Biochemist: The target is Trypanosoma acylphosphatase: MPQTVDQVASSAQNNEGMIVRCHVFVRGRVQGVFFRKHTQKAAEEFGVRGWVRNLPDGRVELMAEGPKQQVANLVKWCNEGSPKSRVEGVDSTTEAEGIEYSFDTFEILR

The starting antibody Fv, with heavy (HC) and light (LC) chains each numbered sequentially, is: VH: QVQLVQSGAEVKKPGASVKVSCKASGYTSTDYPTHWVRQAPGQGLEWMGRIFIYVPDIKYAPRLQDRVTMTRDTSTSTVYMELSSLRSEDTAVYYCARIGLDPFQLLEYWGQGTTVTVSS VL: DVVMTQSPLSLPVTLGQPASISCKSSQSDDDDDDNISINWFQQRPGQSPRRLIYEASNRDSGVPDRFSGSGSGTDFTLKISRVEAEDVGVYYCMQDWKLPYTFGQGTRLEIK

Computed backbone of the complex, before any changes:
């Protein structure tokens, strides 16, 4: 069934400005390689808010909140990681869509 | 190729406001931020803030945040910087720039600069 | 604010000789695991700035390999191995990991 004009316009607007929140885990050699600092820098470049931290099990965990495309870009960046890192996998789960920003910054948590 | 084209030179009196435009011509698929940087005559560079075309996130330099307002027009891919309560020390060339810091895409584009002269 | 201090501020150089520009960042009250990454910009007379180096040591596309960047922590250096006439201009370091982003005062490179 073809979409109505209103539905098509709504979909285009959602792609451009819809805020999502994603919970992300990064596996590999990702601690002790400035991964958190580079994640924070990449998040600023994309306008993504949230936080990043090291986990005791060796993973990096982040919460990413921003426009859907920008969050996807940050998750894509996580597959490359910091220069000295070696990323073996990225696990991402969308927690919310169609929200407003609930974080003010992108912080490194300890 | 992407080009950033800025509005023309302005002459203003102290206490006035100025609004400088910066239009992107060309195309990119990613909404990278546009930064505003100014340079007083014979002086160095000062970062003023940055804004996106579509991302609803604006950052201002704290020293200027009470006087600067950045806006955008998504239909024309144009960003604006408005500086109010002008003083003679605001005389400067104002640049817009996309300074990509993403190692996957090393995009750097600067506007041609807009000279703003504040004189009594 | 992070203050970026360049030296020298004026750098006369003979054609074909090396040049070296220092940039030192102030430390904020933040702890030591907040490394500053910096950029180097060149501004030729009458032109907009152009980035040469990002993340302390990586050359931008199209930047000649006679330009190199090094350093970490608070001390950074831009080197030109053999200065050419086209290198005349002002060089700025910039930190872009703590808001507000800040530039050094600039180093004016001239051919003597």
């Amino acid at each position: 069934m073809p979409q109505t004009v209103d539905q098509v316009a709504s979909s285009a607007q959602n792609n451009e400005g819809m805020i999502v929140r994603c919970h992300v885990f990064v596996r590999g050699r990702v601690q002790g390689v400035f991964f958190r600092k580079h994640t924070q820098k990449a998040a600023e470049e994309f306008g993504v808010r949230g936080w990043v931290r090291n986990l005791p099990d060796g993973r990096v965990e982040l919460m990413a909140e921003g426009p859907k495309q920008q969050v996807a870009n940050l998750v894509k960046w996580c597959n490359e990681g910091s220069p000295k890192s070696r990323v073996e996998g990225v696990d991402s789960t969308t927690e919310a869509e169609g929200i407003e920003y609930s974080f003010d910054t992108f912080e490194i948590l300890r | 190729q992407v080009q950033l084209v800025q509005s023309g030179a302005e002459v203003k009196k102290p206490g006035a406001s100025v609004k400088v435009s910066c239009k992107a011509s060309g195309y990119t698929s990613t909404d990278y931020p546009t930064h505003w940087v100014r340079q007083a005559p014979g002086q160095g560079l000062e970062w003023m803030g940055r804004i996106f075309i579509y991302v609803p996130d604006i950052k201002y330099a704290p020293r200027l945040q009470d006087r600067v307002t950045m806006t955008r027009d998504t239909s024309t891919s144009t960003v604006y910087m408005e500086l109010s309560s002008l003083r003679s020390e605001d005389t400067a060339v104002y640049y817009c720039a996309r300074i990509g810091l993403d190692p996957f895409q090393l995009l750097e584009y600067w506007g041609q600069g807009t000279t703003v002269t504040v004189s009594s | 604010d992070v203050v970026m201090t360049q030296s020298p501020l004026s750098l006369p150089v003979t054609l074909g000789q090396p040049a070296s520009i220092s940039c030192k960042s102030s430390q904020s009250d933040d702890d030591d695991d907040d490394n500053i990454s910096i950029n180097w910009f060149q501004q030729r007379p009458g032109q907009s700035p152009r980035r040469l180096i990002y993340e302390a040591s990586n050359r931008d596309s199209g930047v000649p390999d006679r330009f190199s960047g090094s350093g970490s922590g608070t001390d950074f250096t831009l080197k030109i191995s053999r200065v050419e006439a086209e290198d005349v201009g002002v060089y700025y370091c910039m930190q872009d990991w703590k808001l507000p982003y800040t530039f050094g005062q600039g180093t004016r490179l001239e051919i003597k």

Structural biologist: All structures and binding effects here are computed predictions, not experimental findings.

Biochemist: HC Phe52, in CDR-H2, rests against target Glu45, Phe46 and Gly47. I'm curious whether F52M holds the target more firmly than our reference, the starting design.

Structural biologist: No, far less firmly, by prediction. No reliable pose emerges, but flexible methionine may be a poor substitute for a flat ring here.

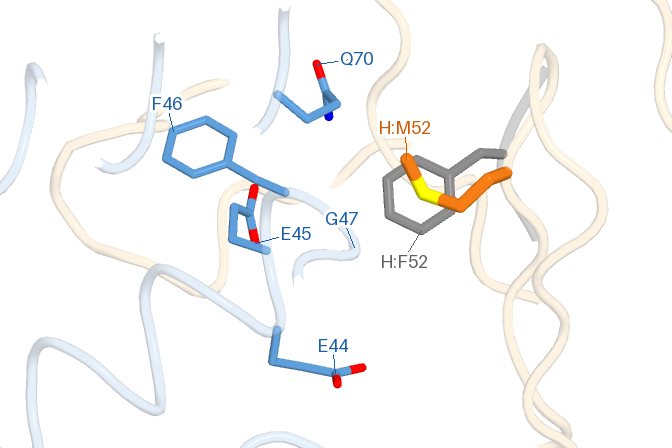
HC F52M laid onto the earlier pose near target Glu45, Phe46 and Gly47, with the old side chain gray, the new orange and target residues blue. Here and below, any dashes link polar atoms that lie close in one sampled model; the discussion ignores those that don't recur across predictions.

Biochemist: Would HC F52W, putting a larger ring against those same residues, hurt the grip?

Structural biologist: Yes, predicted binding weakens sharply, again without a dependable pose. Since methionine and tryptophan both fail, the site probably needs phenylalanine's particular size and shape.

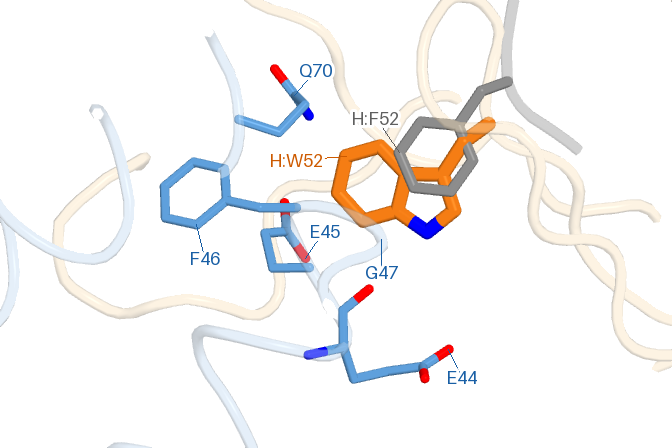
HC F52W laid onto the earlier pose near target Glu45, Phe46 and Gly47.

Biochemist: Nearby, HC Val55 touches target Pro67 and Gln70. Weaker or stronger with V55L?

Structural biologist: Much weaker in the model, and the binder's placement becomes uncertain. Leucine's extra reach may crowd a spot that fits compact valine.

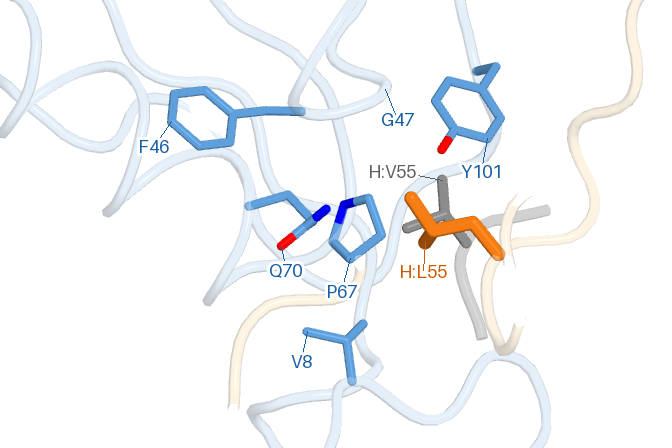
HC V55L near target Gly47, Pro67 and Gln70.

Biochemist: LC Asn35, in CDR-L1, contacts target Phe34. True or false: N35F weakens binding.

Structural biologist: False, it is predicted to bind more strongly and becomes the reference. The ring meets target Phe34, Lys37 and His38, plausibly burying aromatic surface and lysine's hydrocarbon stem. The pose also shifts: LC Asp33 reaches target Ile108, while HC Phe104 leaves target Glu80.

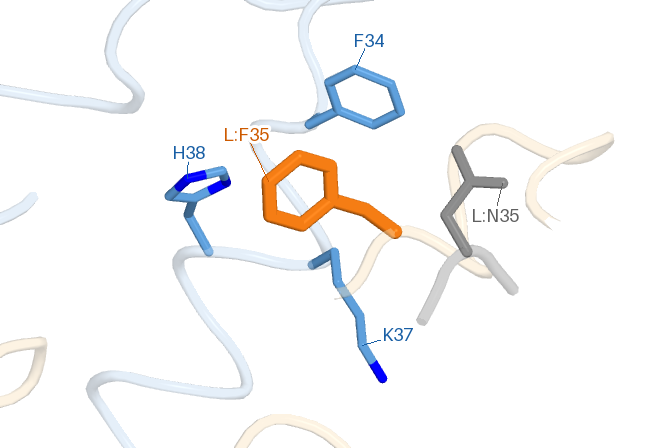
LC N35F with target Phe34, Lys37 and His38.

Biochemist: In this reference, HC Tyr54 of CDR-H2 grazes target Gln3. Briefly, how does Y54W change binding?

Structural biologist: It leaves predicted binding about as is. Tryptophan lies against target Glu16, apparently trading one peripheral contact for another, so tyrosine stays.

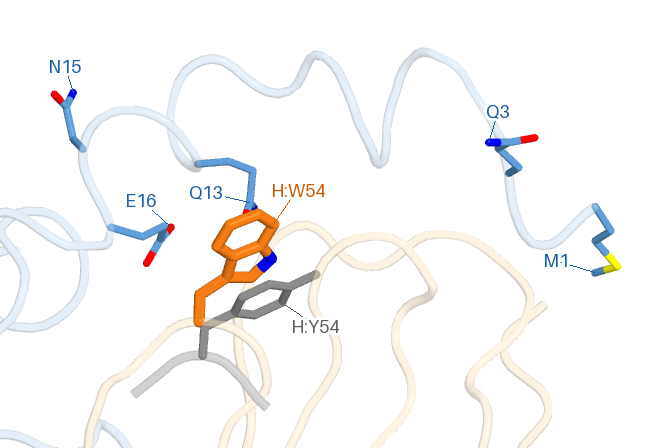
HC Y54W near target Gln3 and Glu16.

Biochemist: HC Tyr32, in CDR-H1, brushes target Glu45 and Phe46. Is Y32N predicted to be the better binder?

Structural biologist: No, predicted comparable. Asparagine makes no lasting contact, and HC Asp31 loses its backbone hydrogen bond to target Gln70. HC Pro56 gains contact with target Ile19, perhaps compensating.

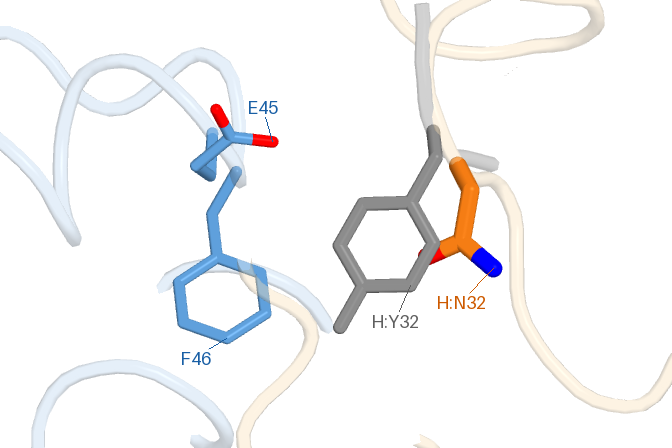
HC Y32N near target Glu45 and Phe46.

Biochemist: LC Asp32, in CDR-L1, forms a salt bridge with target Arg36. Does D32G leave the target bound more firmly?

Structural biologist: No, about as firmly in the model. Glycine loses the bridge and the pose moves, parting LC Asp33 from target Ile108 and returning HC Phe104 to target Glu80. The bridge may add little, as is common when water competes for the charges.

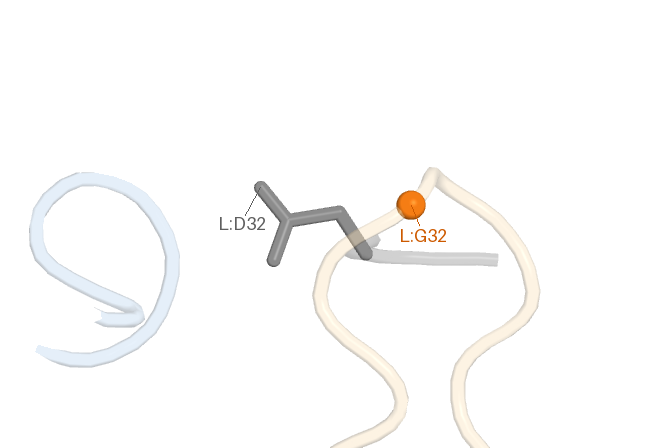
LC D32G, with the old binder laid onto the new pose and no target residue close enough to draw.

Biochemist: HC Pro33, in CDR-H1, only just reaches target Glu45. Would P33H hurt the grip?

Structural biologist: Yes, predicted binding falls steeply, with no trustworthy pose. So faint a contact doesn't explain that. Proline may shape the loop, or histidine may not fit.

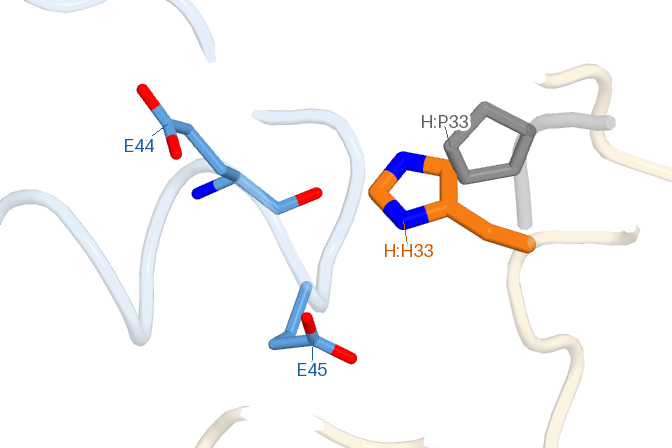
HC P33H near target Glu44 and Glu45.

Biochemist: Back to LC Asp32 and its bridge to target Arg36. Weaker or stronger with D32V?

Structural biologist: Neither, by prediction. Valine leans on target Arg110 instead, and that packing may cover whatever the charge pair contributes.

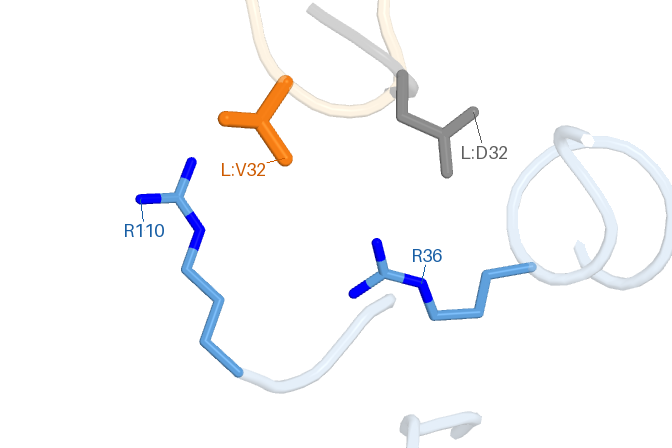
LC D32V near target Arg36 and Arg110, with the old binder laid onto the new pose.

Biochemist: True or false: LC D32L, replacing the same bridging aspartate with leucine, weakens binding.

Structural biologist: False; computed binding hardly moves. Leucine skims target Phe34 in a shifted pose, where HC Pro56 gains target Ile19 and HC Phe104 loses target Trp77. Three neutral replacements suggest a tolerant position, and aspartate stays.

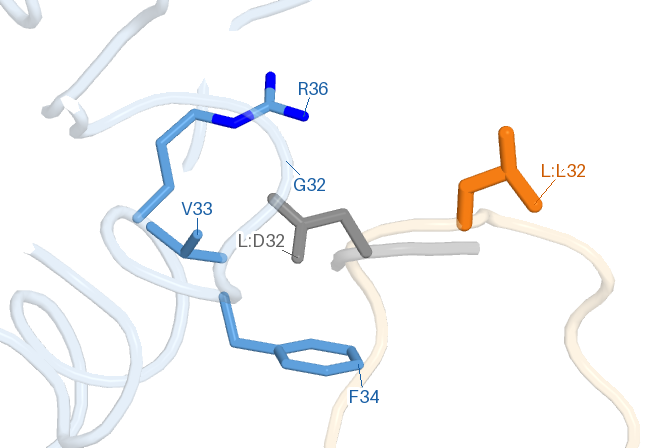
LC D32L near target Phe34 and Arg36.

Biochemist: HC Tyr32 lightly touches target Glu45 and Phe46. What does Y32F do?

Structural biologist: It leaves expected binding much the same. Phenylalanine settles against target Phe46, but with asparagine also tolerated, neither hydroxyl nor ring seems essential.

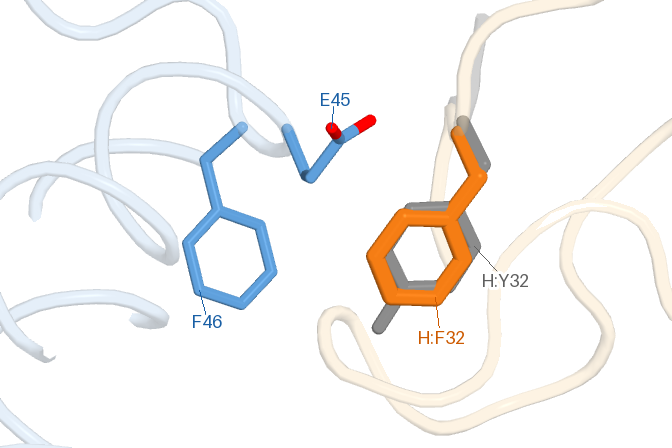
HC Y32F near target Glu45 and Phe46.

Biochemist: LC Lys98, in CDR-L3, makes glancing contact with target Lys37. Is K98Y predicted to be the better binder?

Structural biologist: Yes, predicted better, making LC N35F/K98Y the reference. Tyrosine lies along target Lys37, probably replacing like-charge repulsion with useful packing. LC Asp32 also gains contact with target Gly32 and hydrogen bonds to the target backbone at Gly32 and Val33.

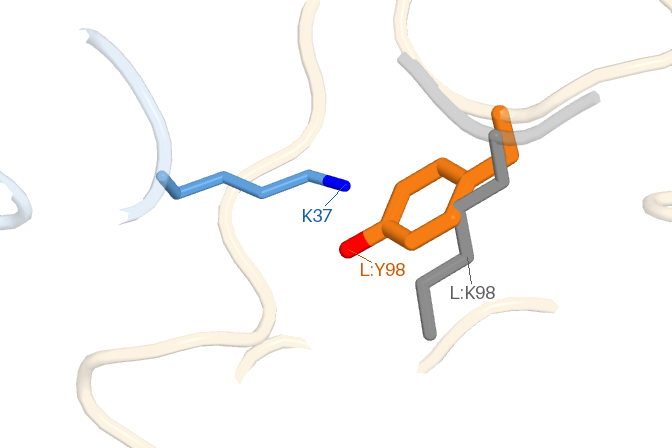
LC K98Y with target Lys37.

Biochemist: HC Lys59, in CDR-H2, forms a salt bridge with target Glu44. I wonder whether K59T holds the target more firmly.

Structural biologist: No, less firmly in the prediction. Threonine makes no stable contact, and HC Arg50 loses its own bridge to target Glu44. Depriving that carboxylate of both partners likely explains the drop.

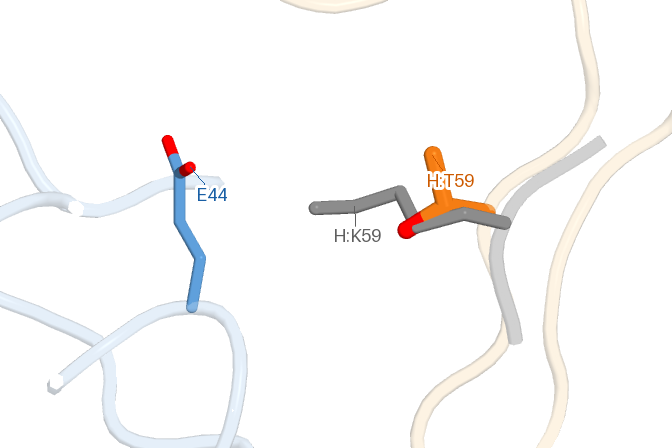
HC K59T near target Glu44.

Biochemist: LC Trp97, in CDR-L3, sits against target Lys37, His38 and Lys41, with a backbone hydrogen bond to that Lys37. Would W97F hurt the grip?

Structural biologist: No, binding is expected to hold steady. Those contacts persist, so the smaller ring seems sufficient. HC His35 gains a hydrogen bond to target Glu45, HC Arg50 gains one to the backbone of target Glu44, and LC Asp96 packs against target Lys41. With no net benefit, tryptophan stays.

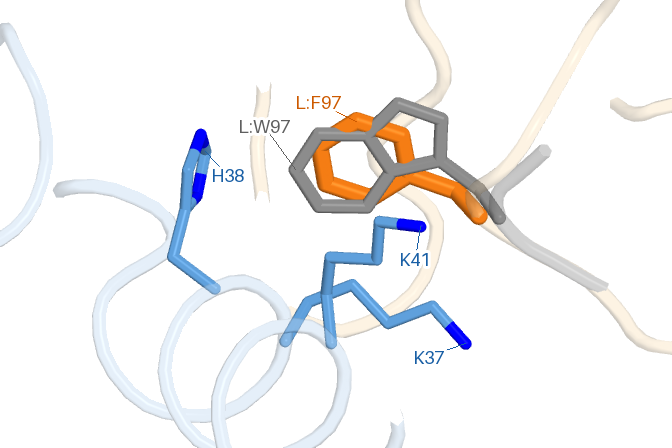
LC W97F with target Lys37, His38 and Lys41.

Biochemist: LC Phe35 covers target Phe34, Lys37 and His38. Weaker or stronger with the reverse mutation, F35N?

Structural biologist: Weaker, as modelled. Asparagine keeps only target Phe34, and LC Asp32 loses its hold on target Gly32 and Val33. A new salt bridge from LC Asp31 to target Arg110 and a hydrogen bond from LC Tyr101 to target Lys41 don't compensate, which supports the ring's value.

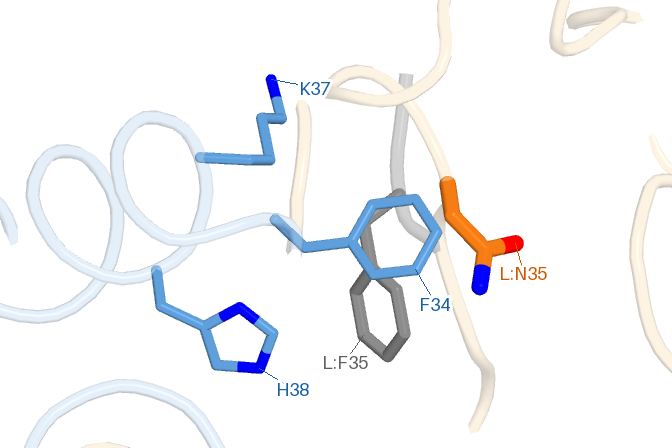
LC F35N near target Phe34, Lys37 and His38.

Biochemist: HC Ser29, in CDR-H1, has no persistent target contact in the reference. True or false: S29H weakens binding.

Structural biologist: False; predicted binding barely shifts in this round. Histidine finds no steady partner either, presumably why it matters so little.

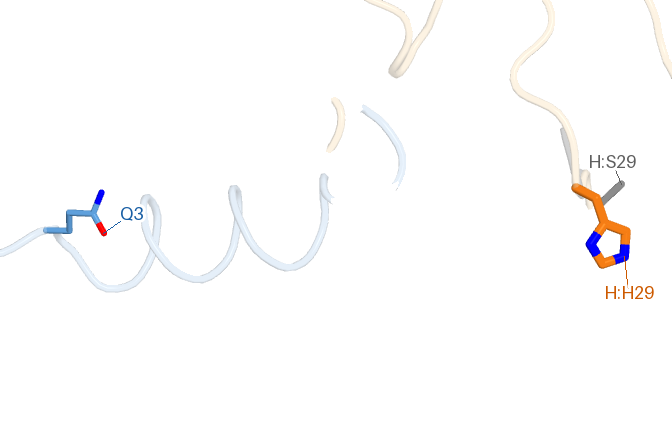
HC S29H near target Gln3.

Biochemist: LC Asp33, in CDR-L1, pairs with target Arg36 and touches target Ile108. Briefly, how does D33E change binding?

Structural biologist: It leaves modelled binding about level. Glutamate keeps both contacts, suggesting there is room for its extra length. Next door, LC Asp32 swaps its hydrogen bond to the backbone of target Phe34 for packing against that residue.

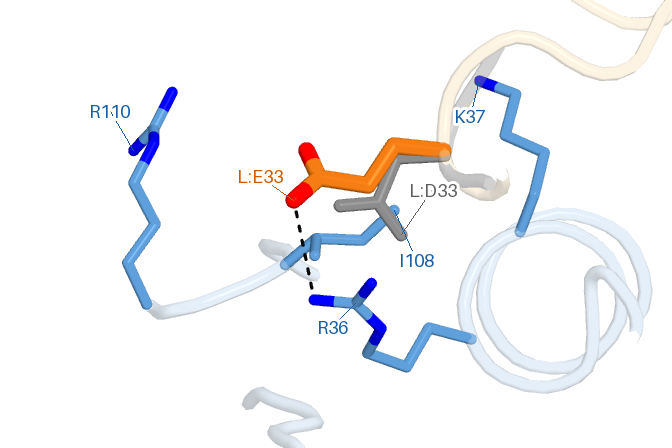
LC D33E near target Arg36 and Ile108.

Biochemist: Which design is best overall?

Structural biologist: LC N35F/K98Y, with HC unchanged. It is predicted to bind better than the start, with a confidently modelled interface: VH: QVQLVQSGAEVKKPGASVKVSCKASGYTSTDYPTHWVRQAPGQGLEWMGRIFIYVPDIKYAPRLQDRVTMTRDTSTSTVYMELSSLRSEDTAVYYCARIGLDPFQLLEYWGQGTTVTVSS VL: DVVMTQSPLSLPVTLGQPASISCKSSQSDDDDDDFISINWFQQRPGQSPRRLIYEASNRDSGVPDRFSGSGSGTDFTLKISRVEAEDVGVYYCMQDWYLPYTFGQGTRLEIK

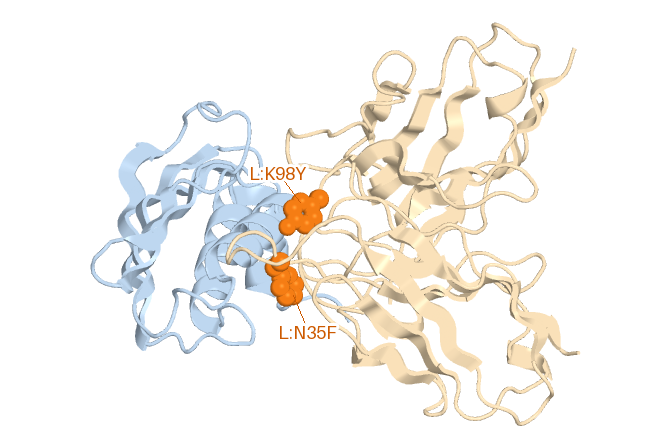
The final complex, with the target pale blue, the binder pale orange and the side chains of LC N35F/K98Y as orange spheres.

Biochemist: So what does this target want from a binder?

Structural biologist: The predictions favor aromatic rings around target Phe34, Lys37, His38 and Lys41: LC Phe35, LC Tyr98, and tryptophan or phenylalanine at LC 97. They also favor positive partners for target Glu44, namely HC Arg50 and Lys59, and a close fit from HC Phe52 and Val55 around target Gly47.

In the final model, HC Phe104 lies against target His38, Lys41, Ala42 and Trp77, HC Asp57 pairs with target Arg49, and LC Asp96 pairs with target Lys41, though no mutation tests these.

HC 29, 32 and 54 and LC 32 and 33 accept the substitutions tried without predicted gain, although the LC 32 rounds precede K98Y and the extra hydrogen bonds that come with it. The predictions argue against methionine or tryptophan at HC 52, leucine at HC 55, histidine in place of HC Pro33, threonine in place of HC Lys59, and returning LC Phe35 to asparagine.